User: The target is a PqqD family protein from Streptomyces.

Target sequence: MTARYRRNDQIIDRVEPDGEYFLFNPITAKFNKLNRIAGLVWEVLGETHELDGLTDAVFKRVKGVDRSTLEADLRRLLDDMESRDLVVVDA

Starting minibinder: STLKEKEQNLKFATKLEALLKELDKMKEPTAEEVKKAVIDPLIAVMEGNKDLFEMMKESGYTPKKKFKTALEMLAQIKALVKAMIKVLNQ

Here is the predicted structure of the unmutated complex.
């Protein structure tokens, strides 16, 4: 019943010194440059997480947002990343 | 396209031809070896020609299905690089 999120393992990634991620999908030939929050999510998804655990991991590393707001933002971000074939959702 | 754009496209095509030759030498690479070999050149080309993906789609490029092995990944990337070279040399 609870969705689990993980990286699409076919994505080729590179992290820049400033922490930005560049992701390339060799199947679709699409290139994605992630902003800092999306890059943090990508980094945390080096391990599979449910939304609650992912929110906890990100919440430790951001400021100025309450947890419920962050969780809602991360849900929208994860839906976007799934639509771009970057994240896989297992229900 | 401008003369400056054509010169830049030819430079990218030359870099991709060199990449293709290096990929042709890979016999039994791991997925990590393939990824490391291609990521920097591909990022450079994609950042230098933001319309390239659309130009490839207009020329009939269709990516293959998902791959399961490093050899399938290599084959898919070779096909991608060839399509890029074709469009850049148009």
């Amino acid at each position: 019943m609870t969705a689990r999120y993980r990286r699409n393992d076919q994505i080729i990634d590179r992290v820049e010194p400033d922490g930005e991620y560049f992701l390339f999908n060799p199947i679709t030939a699409k290139f994605n440059k992630l902003n800092r929050i999306a890059g943090l999510v990508w980094e945390v998804l080096g391990e599979t997480h449910e939304l609650d655990g992912l929110t906890d991991a990100v919440f430790k590393r951001v400021k100025g947002v309450d947890r419920s707001t962050l969780e809602a933002d991360l849900r929208r971000l994860l839906d976007d990343m799934e639509s771009r074939d970057l994240v896989v959702v297992d229900a | 396209s401008t003369l400056k754009e054509k010169e830049q496209n030819l430079k990218f095509a030359t870099k991709l031809e060199a990449l293709l030759k290096e990929l042709d030498k890979m016999k039994e690479p791991t997925a990590e070896e393939v990824k490391k070999a291609v990521i920097d050149p591909l990022i450079a080309v994609m950042e230098g020609n933001k319309d390239l993906f659309e130009m490839m789609k207009e020329s009939g490029y269709t990516p293959k299905k998902k791959f399961k092995t490093a050899l399938e990944m290599l084959a898919q990337i070779k096909a991608l690089v060839k399509a890029m070279i074709k469009v850049l040399n148009q």

Advisor: Nothing here is measured; all structures and effects on binding are a model's predictions.

User: Does the binder mutant with Ile43Val, Met46Phe, Leu52Ser and Ile77Leu weaken or strengthen association with the target?

Advisor: It is predicted to strengthen it greatly, and becomes the parent for the next mutations. In binder helix 2, Met46 only grazes target Ala29, whereas Phe46 lies against target Phe22 and Phe31, plausibly a good match of aromatic rings. Val43 keeps isoleucine's contacts with target Arg14, Phe22 and Phe31. In helix 4, Leu77 trades target Pro26 for Ile12, while position 52 in helix 3 has no stable contact before or after. No single mutation can take the credit.

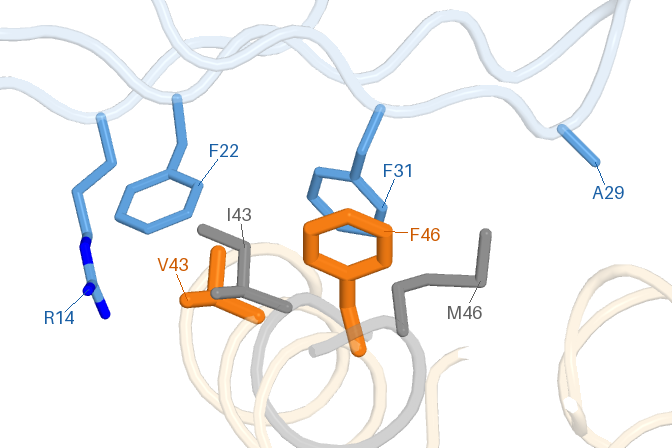
Ile43Val and Met46Phe, with old side chains gray, new ones orange, and target Arg14, Phe22, Ala29 and Phe31 blue. In every panel, a dashed line is a polar contact in that particular model; the discussion ignores those that don't recur across predictions.

User: Is the mutant with Lys57Gln and Pro63Arg predicted to be the better binder?

Advisor: No, it is predicted to be far worse, so the parent stays. In the parent, Lys57 of helix 3 rests on target Ala29, and loop residue Pro63 on target Ile27. Losing proline may loosen that loop, but the mutant cannot be placed reliably, so its contacts are unknown.

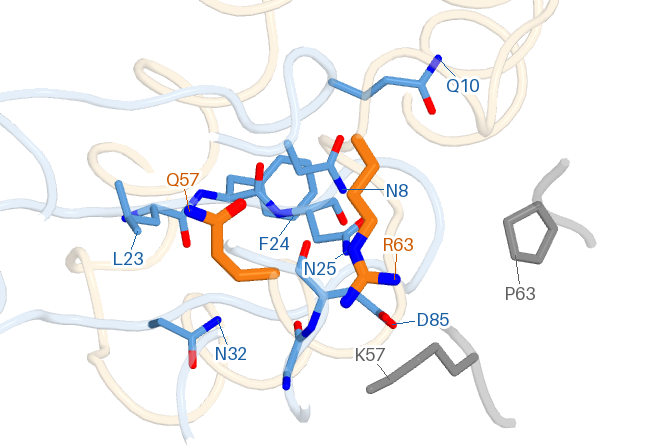
Lys57Gln and Pro63Arg laid onto the parent's pose, with target residues including Gln10, Phe24 and Asn25.

User: Are Lys35Ala, Lys64Arg, Leu77Arg and Leu80Val likely to strengthen binding?

Advisor: No, they are expected to weaken it sharply, and no dependable complex emerges. The parent's Lys35 hydrogen-bonds to the backbone of target Asp9 and Ile11, its Leu77 and Leu80 cover target Ile12 and Phe24, and its Lys64 skims target Ile27. Alanine cannot make those side-chain bonds, and a charge at 77 probably suits the nonpolar surface poorly.

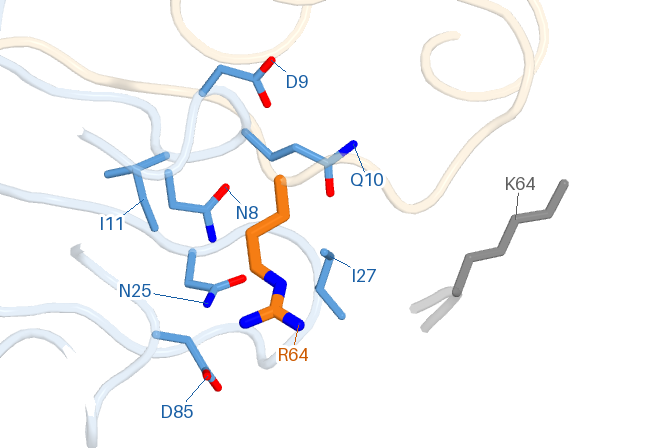
Lys64Arg superimposed on the parent's pose, with target residues including Asp9, Gln10 and Ile27.

User: Is the mutant with Asn49Gly and Phe67Leu predicted to strengthen or weaken binding?

Advisor: It is predicted to strengthen it markedly, and both loop mutations join the parent. Leu67 keeps phenylalanine's backbone hydrogen bond to target Gln10 and its contacts with target Pro26 and Ile27, giving up the packing against Gln10. Position 49 has no steady partner either way, but nearby binder Ser52 and Phe53 now hydrogen-bond to the backbone of target Ala29, and Phe53 moves from target Phe24 and Phe31 to Lys30. Glycine's flexibility may let helix 3 settle against this strand, though the mutations' effects cannot be separated.

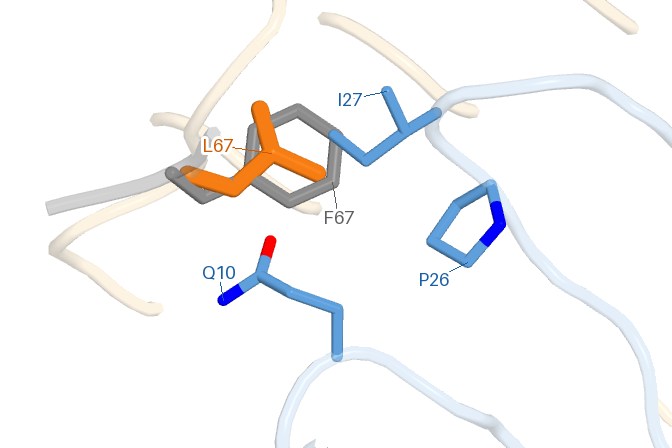
Phe67Leu with target Gln10, Pro26 and Ile27.

User: What's the verdict on Ile39Tyr with Phe46Leu?

Advisor: Unfavourable, with much weaker predicted binding and no trustworthy placement. In the parent's helix 2, Ile39 nestles among target Ile12, Arg14 and Phe31, and Phe46 meets target Phe22 and Phe31. Tyrosine may be too bulky for the first site, while leucine removes the ring from the second. Neither is kept.

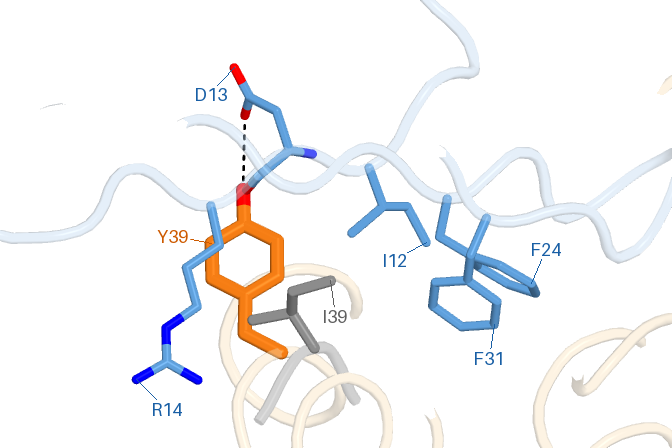
Ile39Tyr with target Ile12, Arg14, Phe24 and Phe31.

User: Do Ile39Leu and Leu67Val favour binding or disfavour it?

Advisor: They strongly disfavour it in the model. Binder Leu39 still touches target Ile12 and Arg14 but loses Phe31. Binder Val67 retains the backbone bond to target Gln10 and contact with Ile27, but loses Pro26. The binder's Val38 and Leu77 also leave target Ile12. Both mutations preserve hydrophobicity, which suggests that branching and reach matter too.

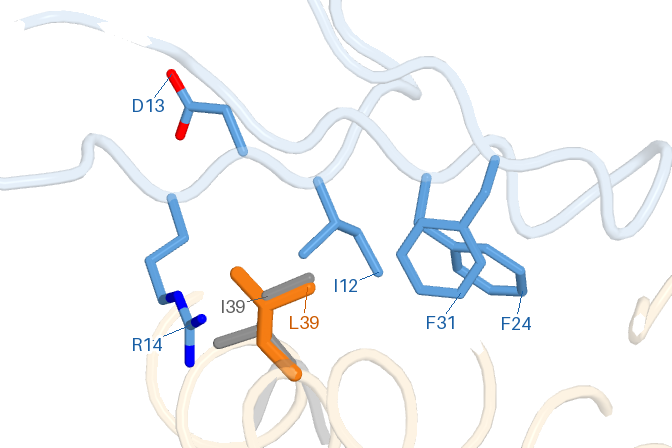
Ile39Leu with target Ile12, Arg14, Phe24 and Phe31.

User: Does combining Ile39Met, Glu47Val, Lys65Met and Lys66Trp weaken or strengthen the association?

Advisor: It weakens the computed association severely, leaving the binder's position uncertain. Flexible methionine may fill Ile39's niche beside target Ile12, Arg14 and Phe31 less well, and valine may not reach target Phe22 as Glu47 does. The parent's loop lysines only brush the target, so their contacts explain little.

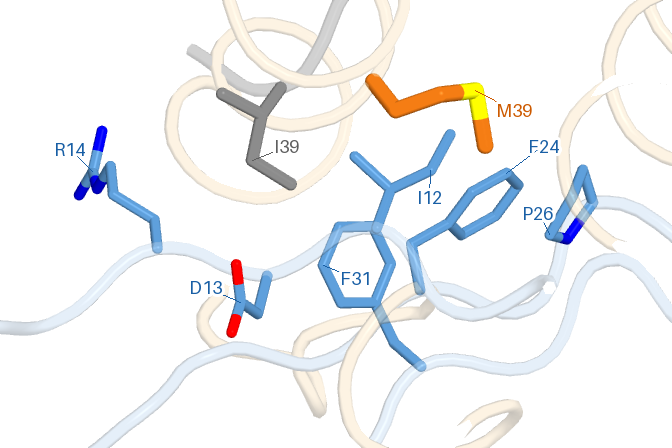
Ile39Met overlaid on the parent's pose, with target Ile12, Arg14, Phe24 and Phe31.

User: Is the mutant with Val43Ser and Ser52Leu predicted to bind better?

Advisor: No, it is predicted to bind much worse. Binder Val43 sits against target Arg14, Phe22 and Phe31, which the smaller, polar serine hardly reaches. Binder Leu52 gains contact with target Phe31 but forfeits serine's hydrogen bond to the Ala29 backbone. The pair seems to put polar and nonpolar groups where each is less useful.

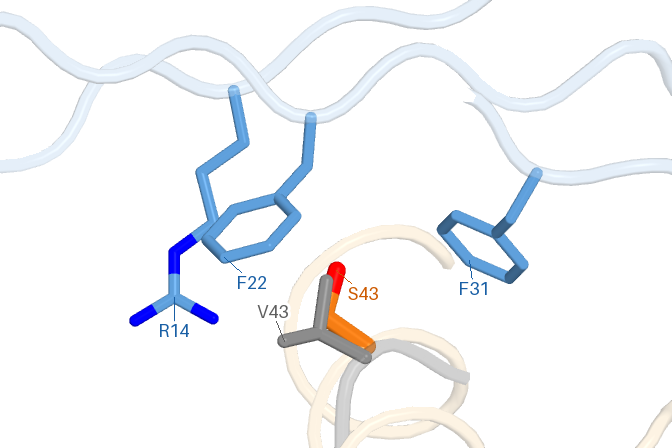
Val43Ser with target Arg14, Phe22 and Phe31.

User: Are Lys35Met, Asp40Thr, Lys66Glu and Met73Asn likely to strengthen binding?

Advisor: No, predicted binding falls steeply, with no convincing bound arrangement. The parent's Asp40 forms a salt bridge with target Arg14, which neutral threonine cannot reproduce. Its Lys35 leans on target Ile12, while its Lys66 and Met73 just graze target Gln10. Losing the charge pair is a plausible cause, but is not isolated here.

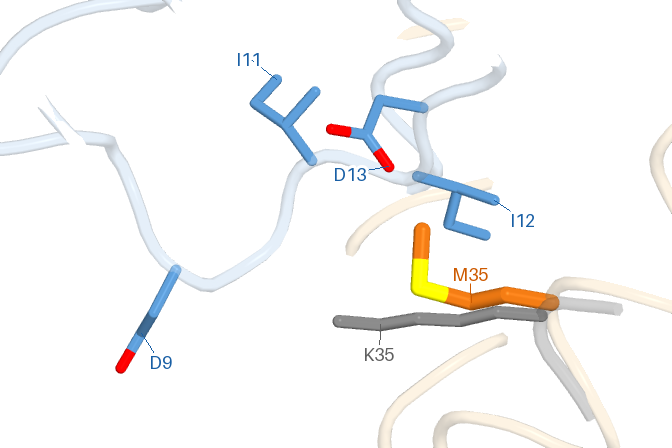
Lys35Met laid onto the parent's pose, with target Asp9, Ile11, Ile12 and Asp13.

User: Is the mutant with Lys35Arg, Pro63Met, Lys64Trp and Lys65Trp predicted to strengthen or weaken binding?

Advisor: It is predicted to weaken it greatly. In the parent, Lys35 contacts target Ile12, and Pro63 rests on target Ile27, which the neighbouring lysines scarcely touch. Replacing proline and adding bulky tryptophans could distort the binder's loop, although the mutant's placement is too uncertain to show this.

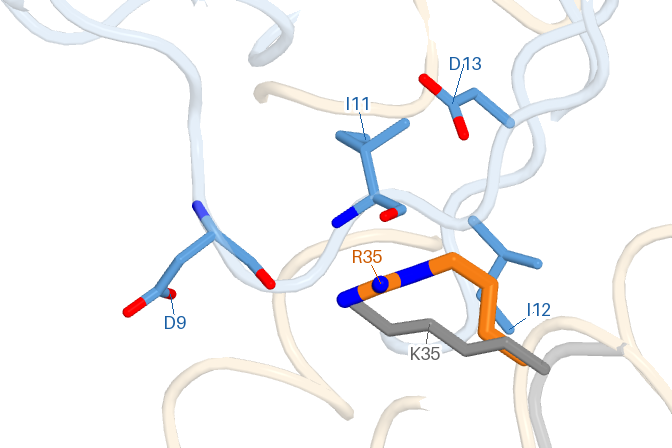
Lys35Arg superimposed on the parent's pose, with target Asp9, Ile11, Ile12 and Asp13.

User: What's the verdict on Leu42Asp with Leu67Val?

Advisor: Unfavourable: modelled binding is far weaker, and the new contacts cannot be read reliably. The parent's Leu42, in helix 2, covers target Phe24 and Phe31, where burying a charged aspartate would probably be costly. Shortening binder Leu67 may again sacrifice its contact with target Pro26.

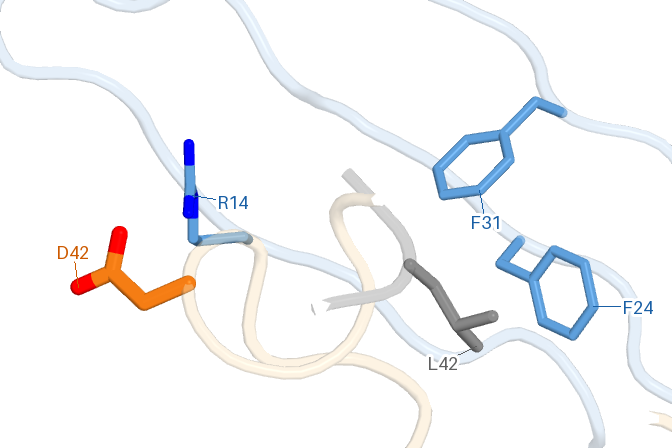
Leu42Asp overlaid on the parent's pose, with target Arg14, Phe24 and Phe31.

User: Do Val43Ile and Phe46Met favour binding or disfavour it?

Advisor: They are predicted to disfavour it heavily. Both restore the binder's starting residues. Ile43 touches the same target residues as valine, but Met46 holds only target Phe31 and loses Phe22. This supports the value of Val43 and Phe46 as a pair. The contacts point toward the ring, though isoleucine's extra bulk could also matter.

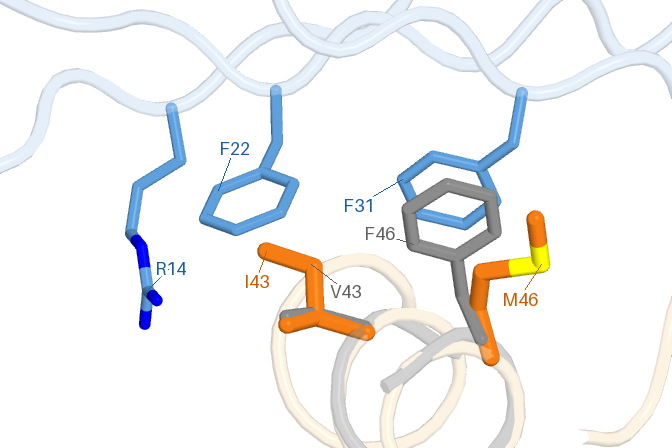
Val43Ile and Phe46Met with target Arg14, Phe22 and Phe31.

User: Does the mutant with Ser52Tyr and Lys66Thr weaken or strengthen the association?

Advisor: It weakens it by a wide margin in the prediction. Binder Tyr52 loses serine's hydrogen bond to the target Ala29 backbone and finds no lasting replacement, probably because its hydroxyl sits much farther out. Binder position 66 stays peripheral, while Leu77 and Leu80 in helix 4 both lose target Pro26.

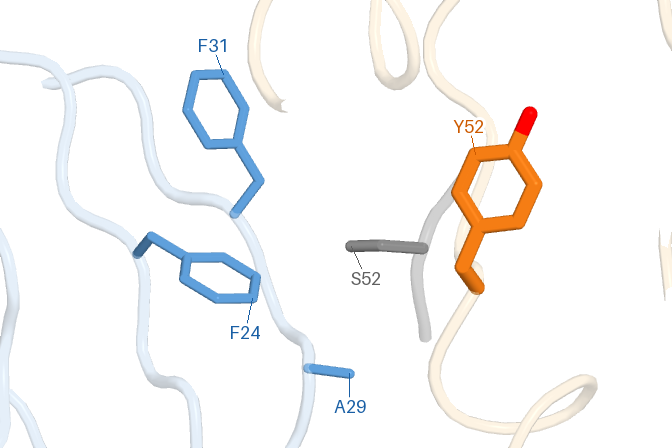
Ser52Tyr with target Phe24, Ala29 and Phe31.

User: Is the mutant with Asp40Ser, Ser52Thr, Met56Leu and Met73Arg predicted to be the better binder?

Advisor: No, it is predicted to be much worse, despite some gains. Binder Arg73 forms a new salt bridge with target Asp9, Thr52 keeps the bond to target Ala29 while adding Phe31, and Leu56 touches Ala29 as methionine does. However, Ser40 reduces the salt bridge with target Arg14 to a hydrogen bond. Binder Leu67 also leaves target Pro26 and Ile27, and binder Gln76 loses its bond to the Pro26 backbone. These losses apparently outweigh the additions.

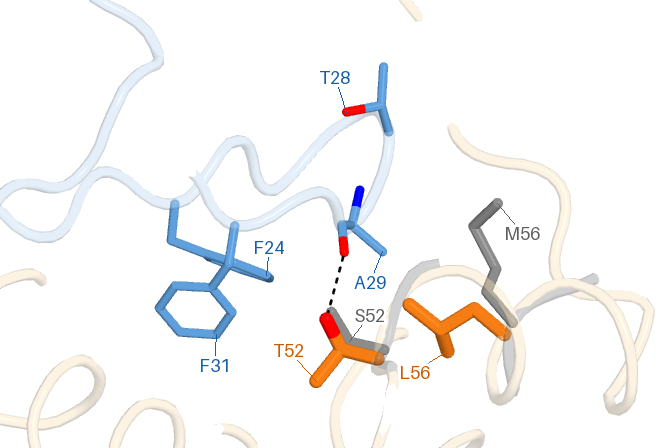
Ser52Thr and Met56Leu with target Phe24, Thr28, Ala29 and Phe31.

User: Are Leu42Ile, Leu67Val, Gln76Leu and Leu80Phe likely to strengthen binding?

Advisor: No, a large weakening is expected. Binder Ile42 keeps target Phe24 but loses Phe31, and Val67 retains only its backbone bond to target Gln10. In helix 4, Leu76 touches target Pro26 but cannot make glutamine's hydrogen bond, while Phe80 stays on target Phe24 and trades Pro26 for Ala29. Together, these changes seem to loosen the hold on the target's Pro26 loop.

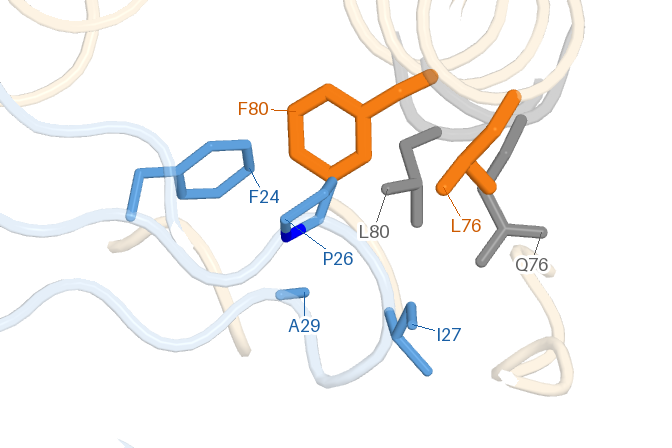
Leu80Phe and Gln76Leu with target Phe24, Pro26, Ile27 and Ala29.

User: Is the mutant with Phe46Met, Glu47Gln, Phe53Ile and Leu67Glu predicted to strengthen or weaken binding?

Advisor: It is predicted to weaken it sharply. Binder Met46 again loses target Phe22, although Gln47 preserves glutamate's contact there. Ile53 stays on target Lys30 but loses the backbone bond to Ala29. Glu67 gives up the bond to target Gln10 and the close fit against Pro26 and Ile27, nonpolar residues that probably offer its charge little.

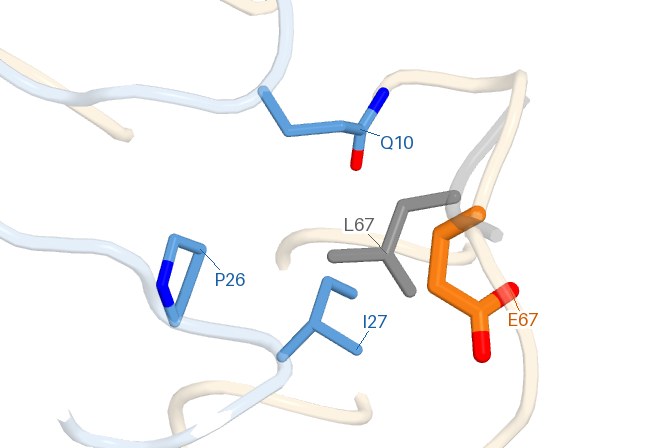
Leu67Glu with target Gln10, Pro26 and Ile27.

User: What's the verdict on Leu42Pro, Phe46Leu, Phe53Ala and Gln76Arg?

Advisor: Unfavourable, with far weaker predicted binding and no credible docking. The parent's Leu42 and Phe46 cover the target's phenylalanines, its Phe53 contacts target Lys30, and its Gln76 bonds to the backbone of target Pro26. Proline probably disrupts helix 2, and removing both binder rings may thin the packing further.

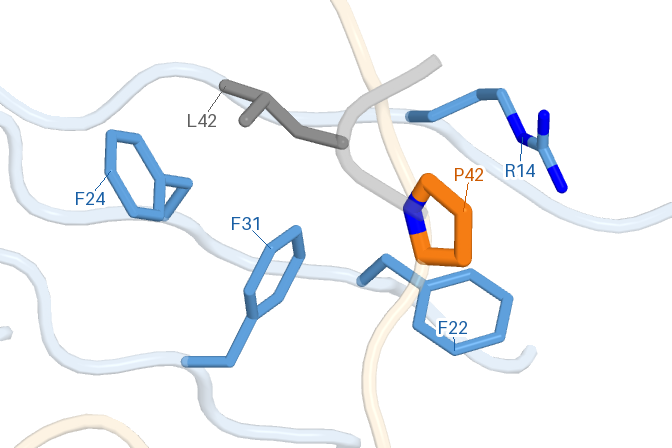
Leu42Pro laid onto the parent's pose, with target Arg14, Phe22, Phe24 and Phe31.

User: Which design is best overall?

Advisor: The current parent, carrying Ile43Val, Met46Phe, Asn49Gly, Leu52Ser, Phe67Leu and Ile77Leu. It is predicted to bind far better than the start, with a confidently modelled interface.

Final sequence: STLKEKEQNLKFATKLEALLKELDKMKEPTAEEVKKAVIDPLVAVFEGGKDSFEMMKESGYTPKKKLKTALEMLAQLKALVKAMIKVLNQ

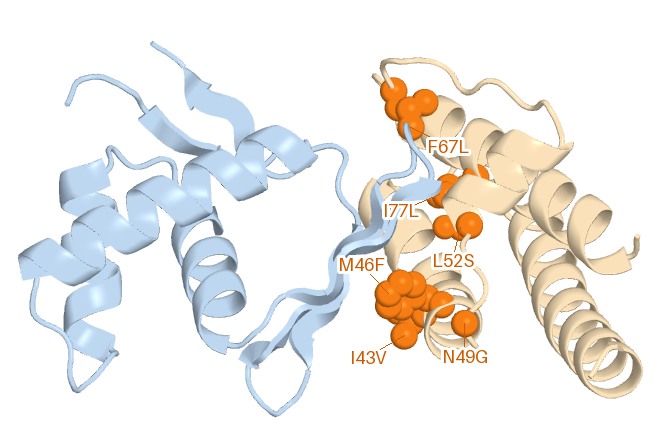
The whole final complex, with the target pale blue, the binder pale orange and side chains that differ from the start as orange spheres.

User: What does this target want from a binder?

Advisor: The predictions favour a closely fitted hydrophobic face on helix 2, set against target Ile12, Phe22, Phe24 and Phe31. That means branched side chains at binder Ile39, Leu42 and Val43, an aromatic ring at 46, and an acidic Asp40 alongside to pair with target Arg14.

In helix 3, they favour a small Ser52 and the Phe53 backbone bonding to target Ala29, perhaps helped by Gly49 in the preceding loop. Binder Pro63, Leu67, Leu77 and Leu80 supply nonpolar cover around target Pro26 and Ile27, while binder Gln76 and the Leu67 backbone hydrogen-bond to target Pro26 and Gln10, respectively.

They disfavour charged or polar residues at the hydrophobic positions, proline within helix 2, and bulky residues at 52. Even conservative swaps at 39 and 67 can shed contacts. Because every mutant combines mutations, each preference for a single position remains an inference.